The target was a solute-binding protein family 3/N-terminal domain-containing protein from Rhizobiaceae.

Target sequence: MKKLILAILLNLPATAHAETIHFLTEEYRPYNYLSDEGPSGASVDQVALIMKAVDLPYDIEVLPWPRAFALAERQPFHCVFTTGHDAERDRKFQWIEPLLIDRMVMVRREDGAAAPKSLEEAKQFVVGTQREDFSASYLKEHGFQRIDYAATLDSTLKKLVAGRVDLMMTSEKTFEAMQTGGAPVEAALTLDGKQYGIACHQDMPKEIVTRMQVELNRLIADGTQDRIFERYGLRANSVRQTAK

Starting minibinder: DDDLSEDEIIDAIAASGFAFADADELFQFLAEVGISEEDFGPKDPGQLRAHLEAIVAFNRDPDDPEARRSFRRMARDSPPAMKRLAKLAREPR

Backbone model:
Amino acid sequence: MKKLILAILLNLPATAHAETIHFLTEEYRPYNYLSDEGPSGASVDQVALIMKAVDLPYDIEVLPWPRAFALAERQPFHCVFTTGHDAERDRKFQWIEPLLIDRMVMVRREDGAAAPKSLEEAKQFVVGTQREDFSASYLKEHGFQRIDYAATLDSTLKKLVAGRVDLMMTSEKTFEAMQTGGAPVEAALTLDGKQYGIACHQDMPKEIVTRMQVELNRLIADGTQDRIFERYGLRANSVRQTAK
Amino acid sequence: DDDLSEDEIIDAIAASGFAFADADELFQFLAEVGISEEDFGPKDPGQLRAHLEAIVAFNRDPDDPEARRSFRRMARDSPPAMKRLAKLAREPR
């Protein structure tokens, strides 16, 4: 009798009362960005596939980073994605990972004279970047004093190829896309890898987080994640995720 | 809270990239992140709106001397709200 009544109540359409999951991110091509068709990019495509399989209502919004992060930290049913770890963040969120594994690369022209064998040696050269790029902050933090700022990634690459800068710093995936596109460049240095994930509010139901992680693991294992990266002119993660 | 100076608060908000379209969007955000009207101290609705408009104007044009001056005056008058907002603004990428 009571079990039959409980079964009837559990048969209510889940989507009629399901909380919408709000995924937040920032502008950072080609991973996440706003296009004429809405939120786009290699990270966005993974979130969309995960949530298609989880089959819960969701949306994606591109916001300034401080707003996206603050909302995900403070609002239930909010996640911020393409988010890097640190010890404080690890405690603040529940994680679905890796969405992306990326390294920074110091890039040289193939026929260039600059061939640093260490980060310290690279400091003697002019290094190109974009002012608002993560690589600009990295260069400053590590004591680089000869930094050339361009407005766009393409402008930095053109300067490198023309010999107007000696080196440029960019992501490994972006570097691989440049090589695939025929740019006469090679890696001078490859720096330590960094993992990025989906960081969900601590009150996100654990079963939802687990379901998202299962689907991400499936995307990795069956090669879908790598095919997404290839569509954006990126190579697979430099260290293919194994089941861990 | 006690580790941010007035100048650090002003600089954090100037560099934040928050990009609020208007005071209503800012007000919605503050509510969502738990910065309450009480954090602004005792203010009537018109005073609160003027403070929110000063934040939006300063974010839009941090180099405008009037916008900066108006914001500095508000920051002194609403220390808890401004300290909390500045801390959110300083979140690294």

All structures and binding outcomes described here were predicted computationally rather than measured.

The first variant was Phe29Leu + Arg93Tyr. In the starting binder, Phe29 lay against the target's Arg67, Ala70 and Leu71, while the C-terminal Arg93 touched target Tyr28, formed a salt bridge with Glu26 and hydrogen-bonded through its backbone to Arg89. The pair was predicted to be strongly deleterious, and the starting design remained the current lead. No reliable binding geometry emerged. Losing a broad aromatic surface, a charge pair or both could explain this.

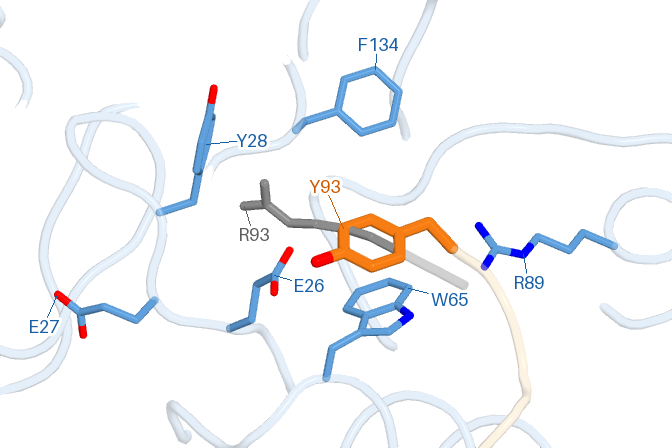
Arg93Tyr overlaid on the earlier design's pose near target Glu26, Tyr28 and Arg89, with the old side chain gray, the new one orange and target residues blue. In every panel, a dashed line is a polar contact in that particular model; some don't hold up in repeat predictions, and the text doesn't count them.

Phe29Val + Leu88Ser changed the same phenylalanine along with binder Leu88, which rested on the target's Ala70. Predicted affinity decreased sharply, and the binder could not be placed with confidence. Both edits removed nonpolar surface around Ala70, whose small methyl side chain probably needs close hydrophobic neighbors.

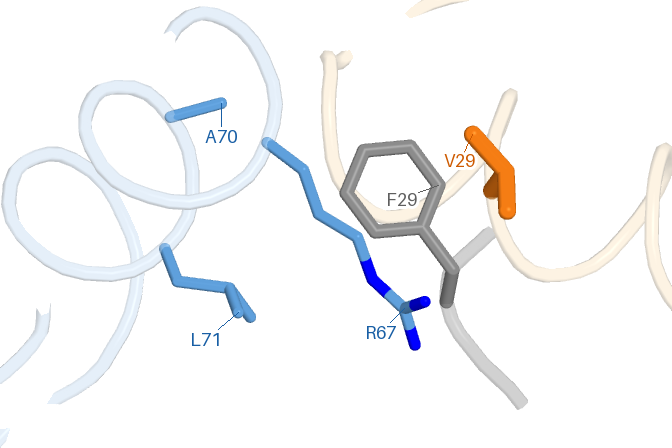
Phe29Val beside target Arg67, Ala70 and Leu71.

Next came Ala19Gly + Val33Ile. Binder Ala19, in a loop, only grazed target Pro64 and Arg67, while Val33, in the second helix, contacted Ala70. This variant was predicted to stabilize the complex and became the current lead. Ile33 reached target Leu71 and Arg74 as well as Ala70, the Gly19 backbone hydrogen-bonded to Arg67, and binder Arg93 gained a backbone-to-backbone hydrogen bond with target Gly84. Isoleucine's extra carbon may have filled a gap and glycine may have let the loop settle, though their contributions could not be separated.

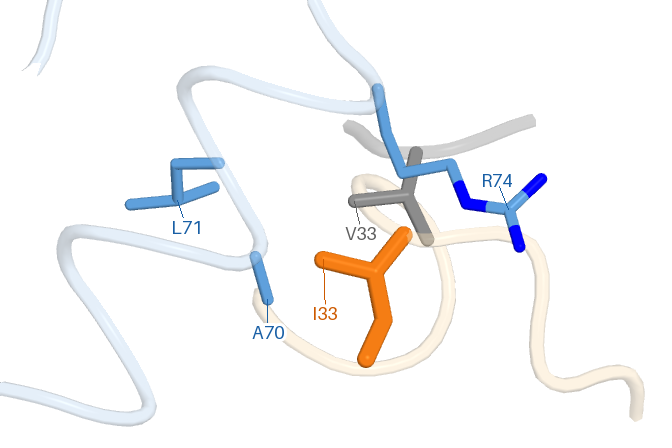
Val33Ile beside target Ala70, Leu71 and Arg74.

Ile33Ala + Leu88Gln altered two binder residues touching target Ala70, the isoleucine also covering Leu71 and Arg74. The result ranked far lower than the current lead. Gln88 still met Ala70, but Ala33 had only a backbone hydrogen bond to Arg74, and binder Phe29 lost contact with Leu71. A hydrogen bond was apparently poor compensation for a thinner hydrophobic cluster.

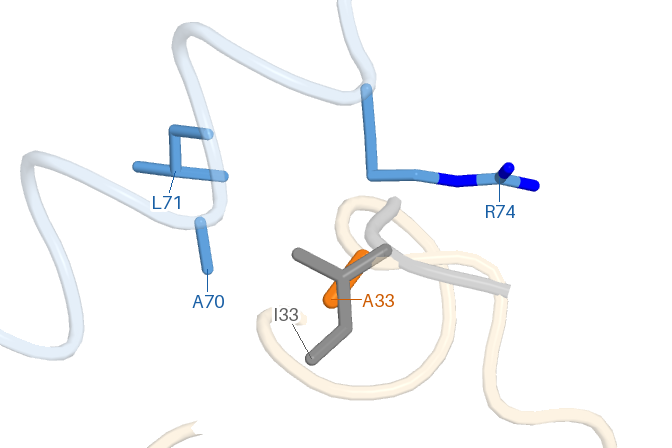
Ile33Ala with target Ala70, Leu71 and Arg74.

In Glu25Gly + Pro92Asp, the binder residues replaced were a glutamate salt-bridged to target Arg67 and a proline whose backbone hydrogen-bonded to Trp65 and Arg89. A much weaker binder was expected. Gly25 made no lasting contact, whereas Asp92 kept the backbone bonds, touched target Glu132 and Asp133, and hydrogen-bonded to Ser137. New contacts need not be favorable: these put a carboxylate beside acidic residues. The lost salt bridge and the added flexibility of both helix and tail may also have been costly.

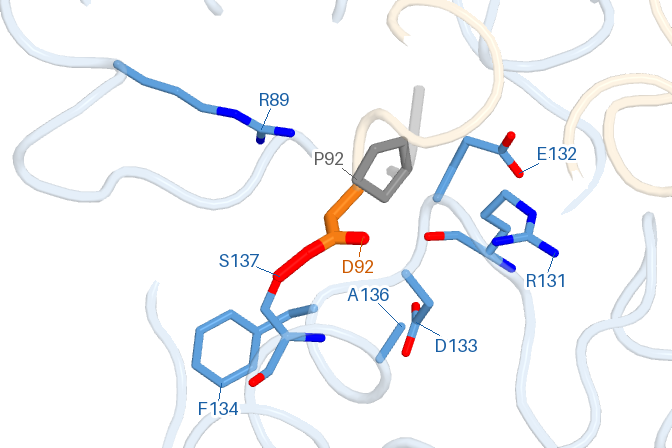
Pro92Asp near target Arg89, Glu132, Asp133 and Ser137.

Ile33Gln + Arg93Trp replaced the binder's isoleucine on target Ala70, Leu71 and Arg74, and its arginine paired with Glu26. These edits were predicted to destabilize the complex severely, leaving its arrangement uncertain. Glutamine plausibly suited the nonpolar patch poorly, and tryptophan had no charge to offer Glu26.

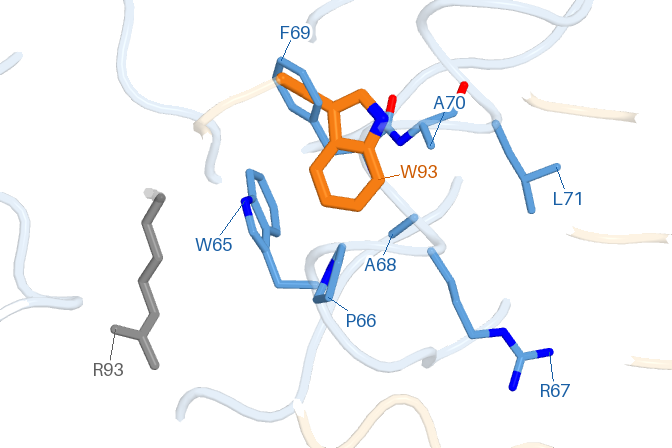
Arg93Trp overlaid on the earlier design's pose, with target residues Trp65 through Leu71.

The following variant was Glu32Thr + Glu91Trp. Binder Glu32 lay against target Leu71 and Gln75, with a backbone hydrogen bond to the latter. Binder Glu91 touched Phe69, formed a salt bridge with Arg89 and hydrogen-bonded through its backbone to Trp65. Predicted affinity fell steeply, and no dependable pose was found. Tryptophan could not preserve the salt bridge, and the short, branched threonine may have fitted the helix less well.

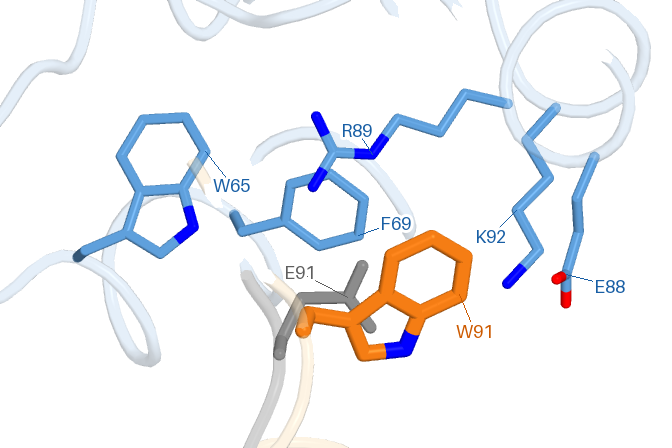
Glu91Trp near target Trp65, Phe69 and Arg89.

Glu32Ile + Glu91Arg revisited those glutamates, one on target Leu71 and Gln75 and the other paired with Arg89. The variant ranked far below the current lead. Ile32 kept the side-chain packing but lost the hydrogen bond to Gln75. Arg91 still contacted Trp65 and Phe69 and found a salt bridge with target Glu73, but it gave up Arg89 and approached the positively charged Lys92. With basic target residues nearby, a positive charge was probably a poor match.

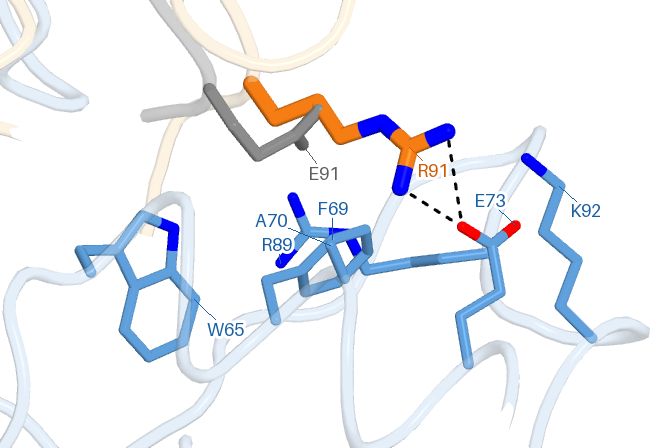
Glu91Arg among target Phe69, Glu73, Arg89 and Lys92.

Leu88Phe + Glu91Gln enlarged the binder residue on target Ala70 and neutralized the one that engaged Trp65, Phe69 and Arg89. The combination was predicted to be deleterious. Phe88 reached Arg74 in addition to Ala70, while Gln91 retained only Phe69. Because glutamine nearly matches glutamate in shape, the result suggested that the charge mattered, although the bulkier Phe88 could also have contributed.

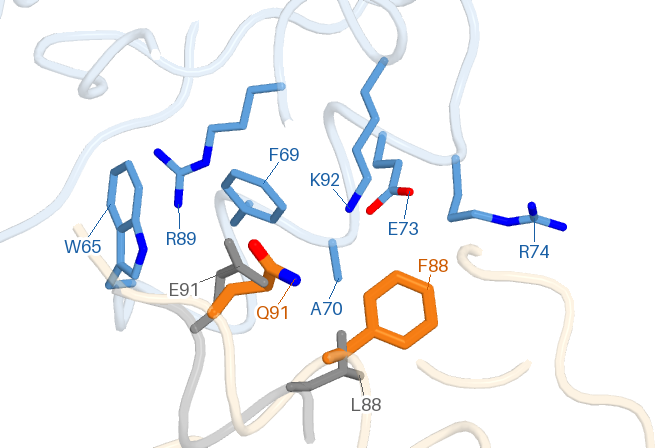
Leu88Phe + Glu91Gln near target Phe69, Ala70, Arg74 and Arg89.

Phe20Asp + Arg93Thr changed a binder loop residue lying against target Arg67 and the terminal partner of target Glu26. This was expected to be a far weaker binder, and its placement was unresolved. Aspartate might seem a natural partner for arginine, but it lacks the flat ring that can lie along an arginine side chain. Threonine, meanwhile, could not replace the charge at position 93.

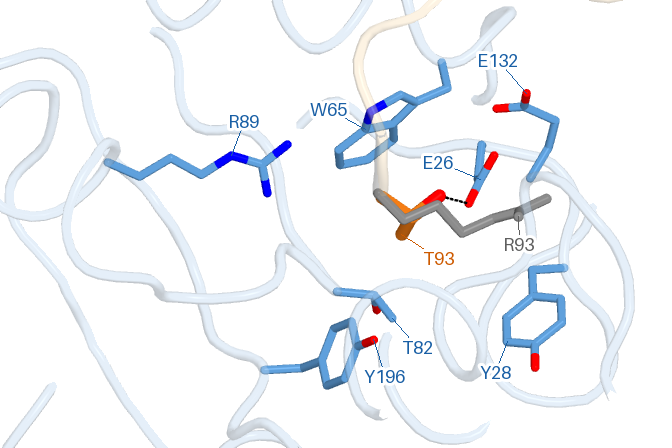
Arg93Thr near target Glu26, Tyr28, Trp65 and Arg89.

Phe20Tyr + Arg90Leu added a hydroxyl to the binder's ring on target Arg67 and removed a positive charge that sat close to target Arg131. Predicted affinity decreased greatly. Tyr20 stayed on Arg67 and Leu90 had no persistent target contact, but binder Phe18 lost both its packing and its backbone hydrogen bond to Arg67. Disturbance of that loop may have outweighed any relief of charge repulsion.

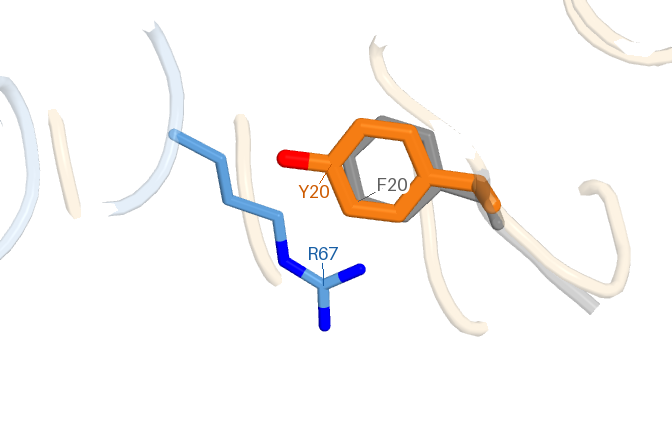
Phe20Tyr beside target Arg67.

Phe18Val + Arg84Ala came next. Binder Phe18 covered target Pro66 and Arg67 and made the backbone bond just described, whereas binder Arg84 had no consistent target contact in the current lead. The edits were predicted to be highly destabilizing to the complex, with no well-defined pose. Aromatic rings pack well against proline and arginine, so the smaller Val18 was the likelier cause, though an effect of Ala84 on the binder itself remained possible.

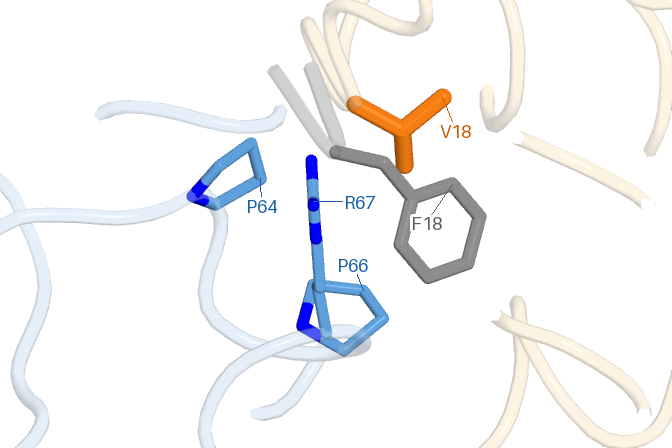
Phe18Val near target Pro64, Pro66 and Arg67.

Ile33Leu + Pro92Gly reshaped the binder side chain on target Ala70, Leu71 and Arg74 and replaced the proline whose backbone bonded to Trp65 and Arg89. It ranked much lower, without a trustworthy model of the complex. Leucine is as large as isoleucine but branches differently, so shape may have mattered. Alternatively, glycine may have loosened a tail that proline had held in position.

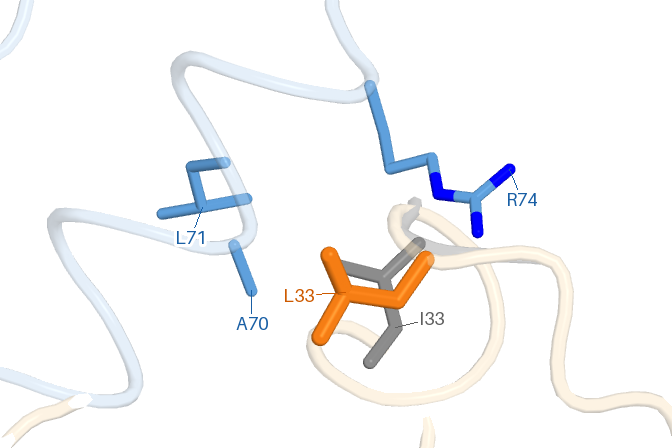
Ile33Leu overlaid on the earlier design's pose, with target Ala70, Leu71 and Arg74.

With Phe20Ile + Arg84Lys, the binder's ring on target Arg67 became aliphatic, and an arginine without stable target contacts became another basic residue. Predicted affinity decreased. Ile20 still touched Arg67 and Lys84 stayed clear of the target, but binder Phe18 again lost its packing and hydrogen bond to Arg67. As this had also happened with Tyr20, Phe20 seemed to help position its neighbor.

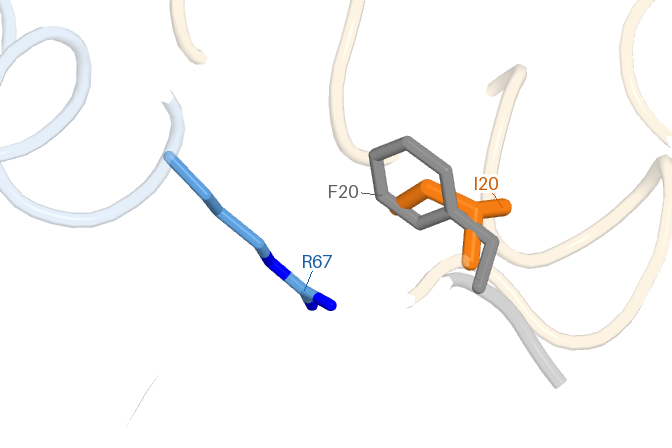
Phe20Ile beside target Arg67.

Phe18Asp + Arg84Glu placed acidic residues at the binder position covering target Pro66 and Arg67 and at position 84, which lacked a regular partner. The change was predicted to be very deleterious, and no convincing pose was obtained. As with valine, loss of the ring at position 18 was a likely cause, although the charge reversal at 84 could not be excluded.

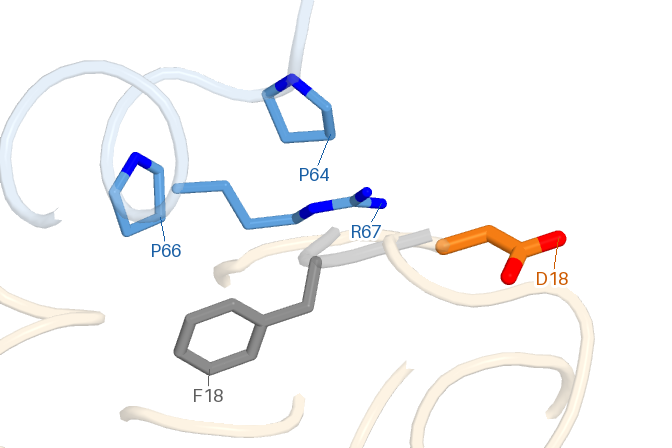
Phe18Asp overlaid on the earlier design's pose, with target Pro64, Pro66 and Arg67.

Ser16Gly + Arg84Lys combined the lysine substitution, at a position without steady target contact, with an edit to a serine in the binder's first helix that only brushed target Pro66. It was expected to be a stronger binder, and both edits entered the current lead. Gly16 still just skimmed Pro66 and Lys84 gained no partner, so the contacts did not explain the improvement. Since Lys84 was compatible with a gain here, Phe20Ile was probably responsible for the earlier setback.

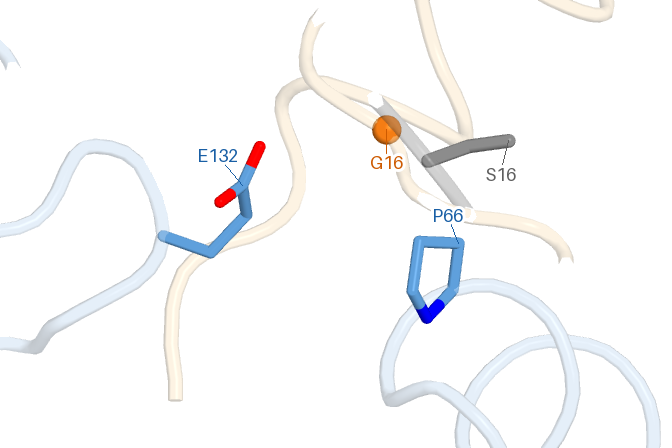
Ser16Gly near target Pro66 and Glu132.

Glu32Gln + Leu88Val removed the charge from the binder residue on target Leu71 and Gln75 and shortened the one on Ala70. The pair was predicted to be beneficial and was carried forward as the current lead. Gln32 kept all the glutamate's contacts, while Val88 packed against target Pro66 instead of Ala70. In the binder's tail, Arg93 gained packing on target Trp65 but lost its bond to Gly84, and Glu91 lost its backbone bond to Trp65. A neutral amide may have been easier to bury beside Leu71, or the compact valine may have allowed a better fit. Neither edit was tested alone.

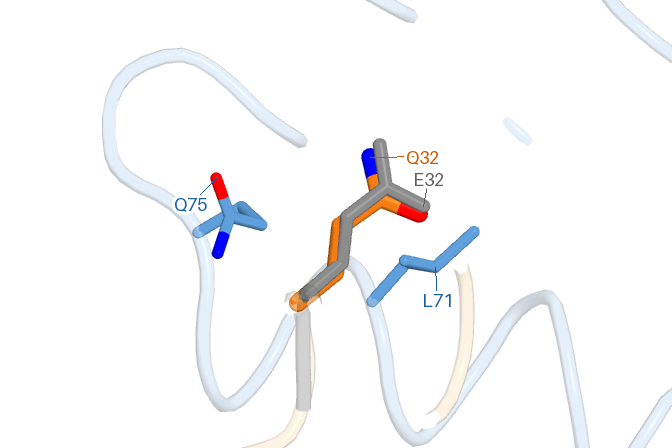
Glu32Gln beside target Leu71 and Gln75.

Gly17Tyr + Pro42Ala altered two binder loop residues, a glycine in marginal contact with target Pro64 and a proline with no sustained target contact. The variant ranked lower than the current lead. Tyr17 packed against Pro64, and Ala42 made no steady contact. The added packing did not account for the decline, but glycine and proline often set loop geometry, and either edit may have disturbed it.

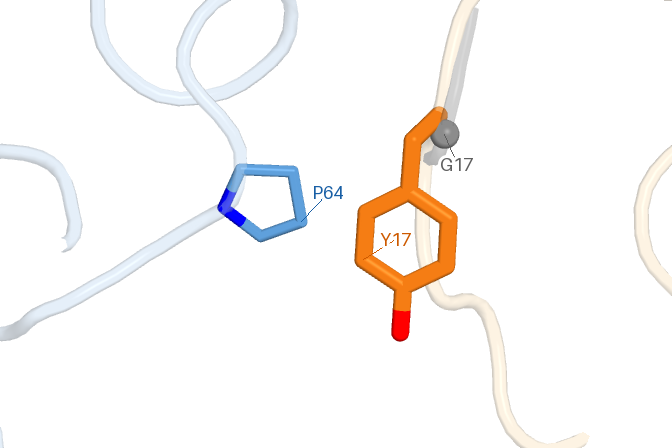
Gly17Tyr beside target Pro64.

The best design overall therefore carried Ser16Gly + Ala19Gly + Glu32Gln + Val33Ile + Arg84Lys + Leu88Val. It ranked far higher than the starting minibinder, and its interface was predicted with confidence.

Final sequence: DDDLSEDEIIDAIAAGGFGFADADELFQFLAQIGISEEDFGPKDPGQLRAHLEAIVAFNRDPDDPEARRSFRRMARDSPPAMKKLAKVAREPR

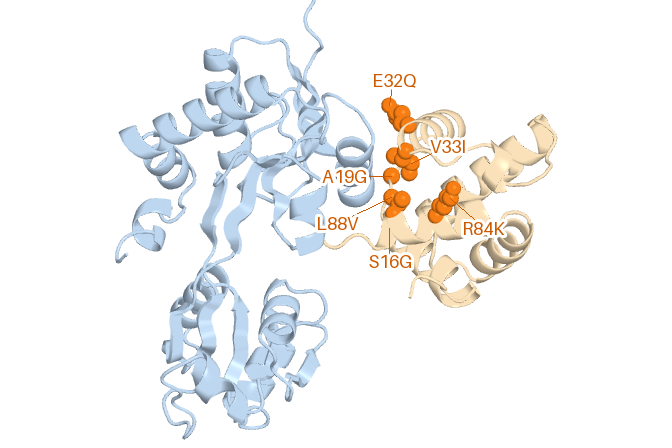
The whole final complex, with the target pale blue, the binder pale orange and side chains that differ from the start shown as orange spheres.

The predictions favored a binder that covered the target helix from Pro66 to Arg74 with closely fitted nonpolar side chains. Target Arg67 was central, met by binder Phe18, Phe20 and Phe29 and by a salt bridge from Glu25. Phe29 also covered Ala70 and Leu71, and Phe18 covered Pro66. Around these rings, the preferred binder residues were a branched isoleucine at 33 against Ala70 and Arg74, a compact valine at 88 against Pro66, and a long, neutral glutamine at 32 against Leu71 and Gln75. Glycines at 16 and 19 and lysine at 84 accompanied gains, with less certain roles.

At the binder's tail, the predictions favored complementary charges and a constrained backbone: Glu91 on target Phe69 and paired with Arg89, Pro92 presenting its backbone to Trp65 and Arg89, and Arg93 paired with Glu26. They argued against replacing the interface phenylalanines, putting tiny or polar residues at 33 or 88, removing the charges at 25, 91 or 93, and accepting a new contact at the expense of an established one. Because every variant combined edits, these preferences were inferred from patterns across variants and remain uncertain for any single position.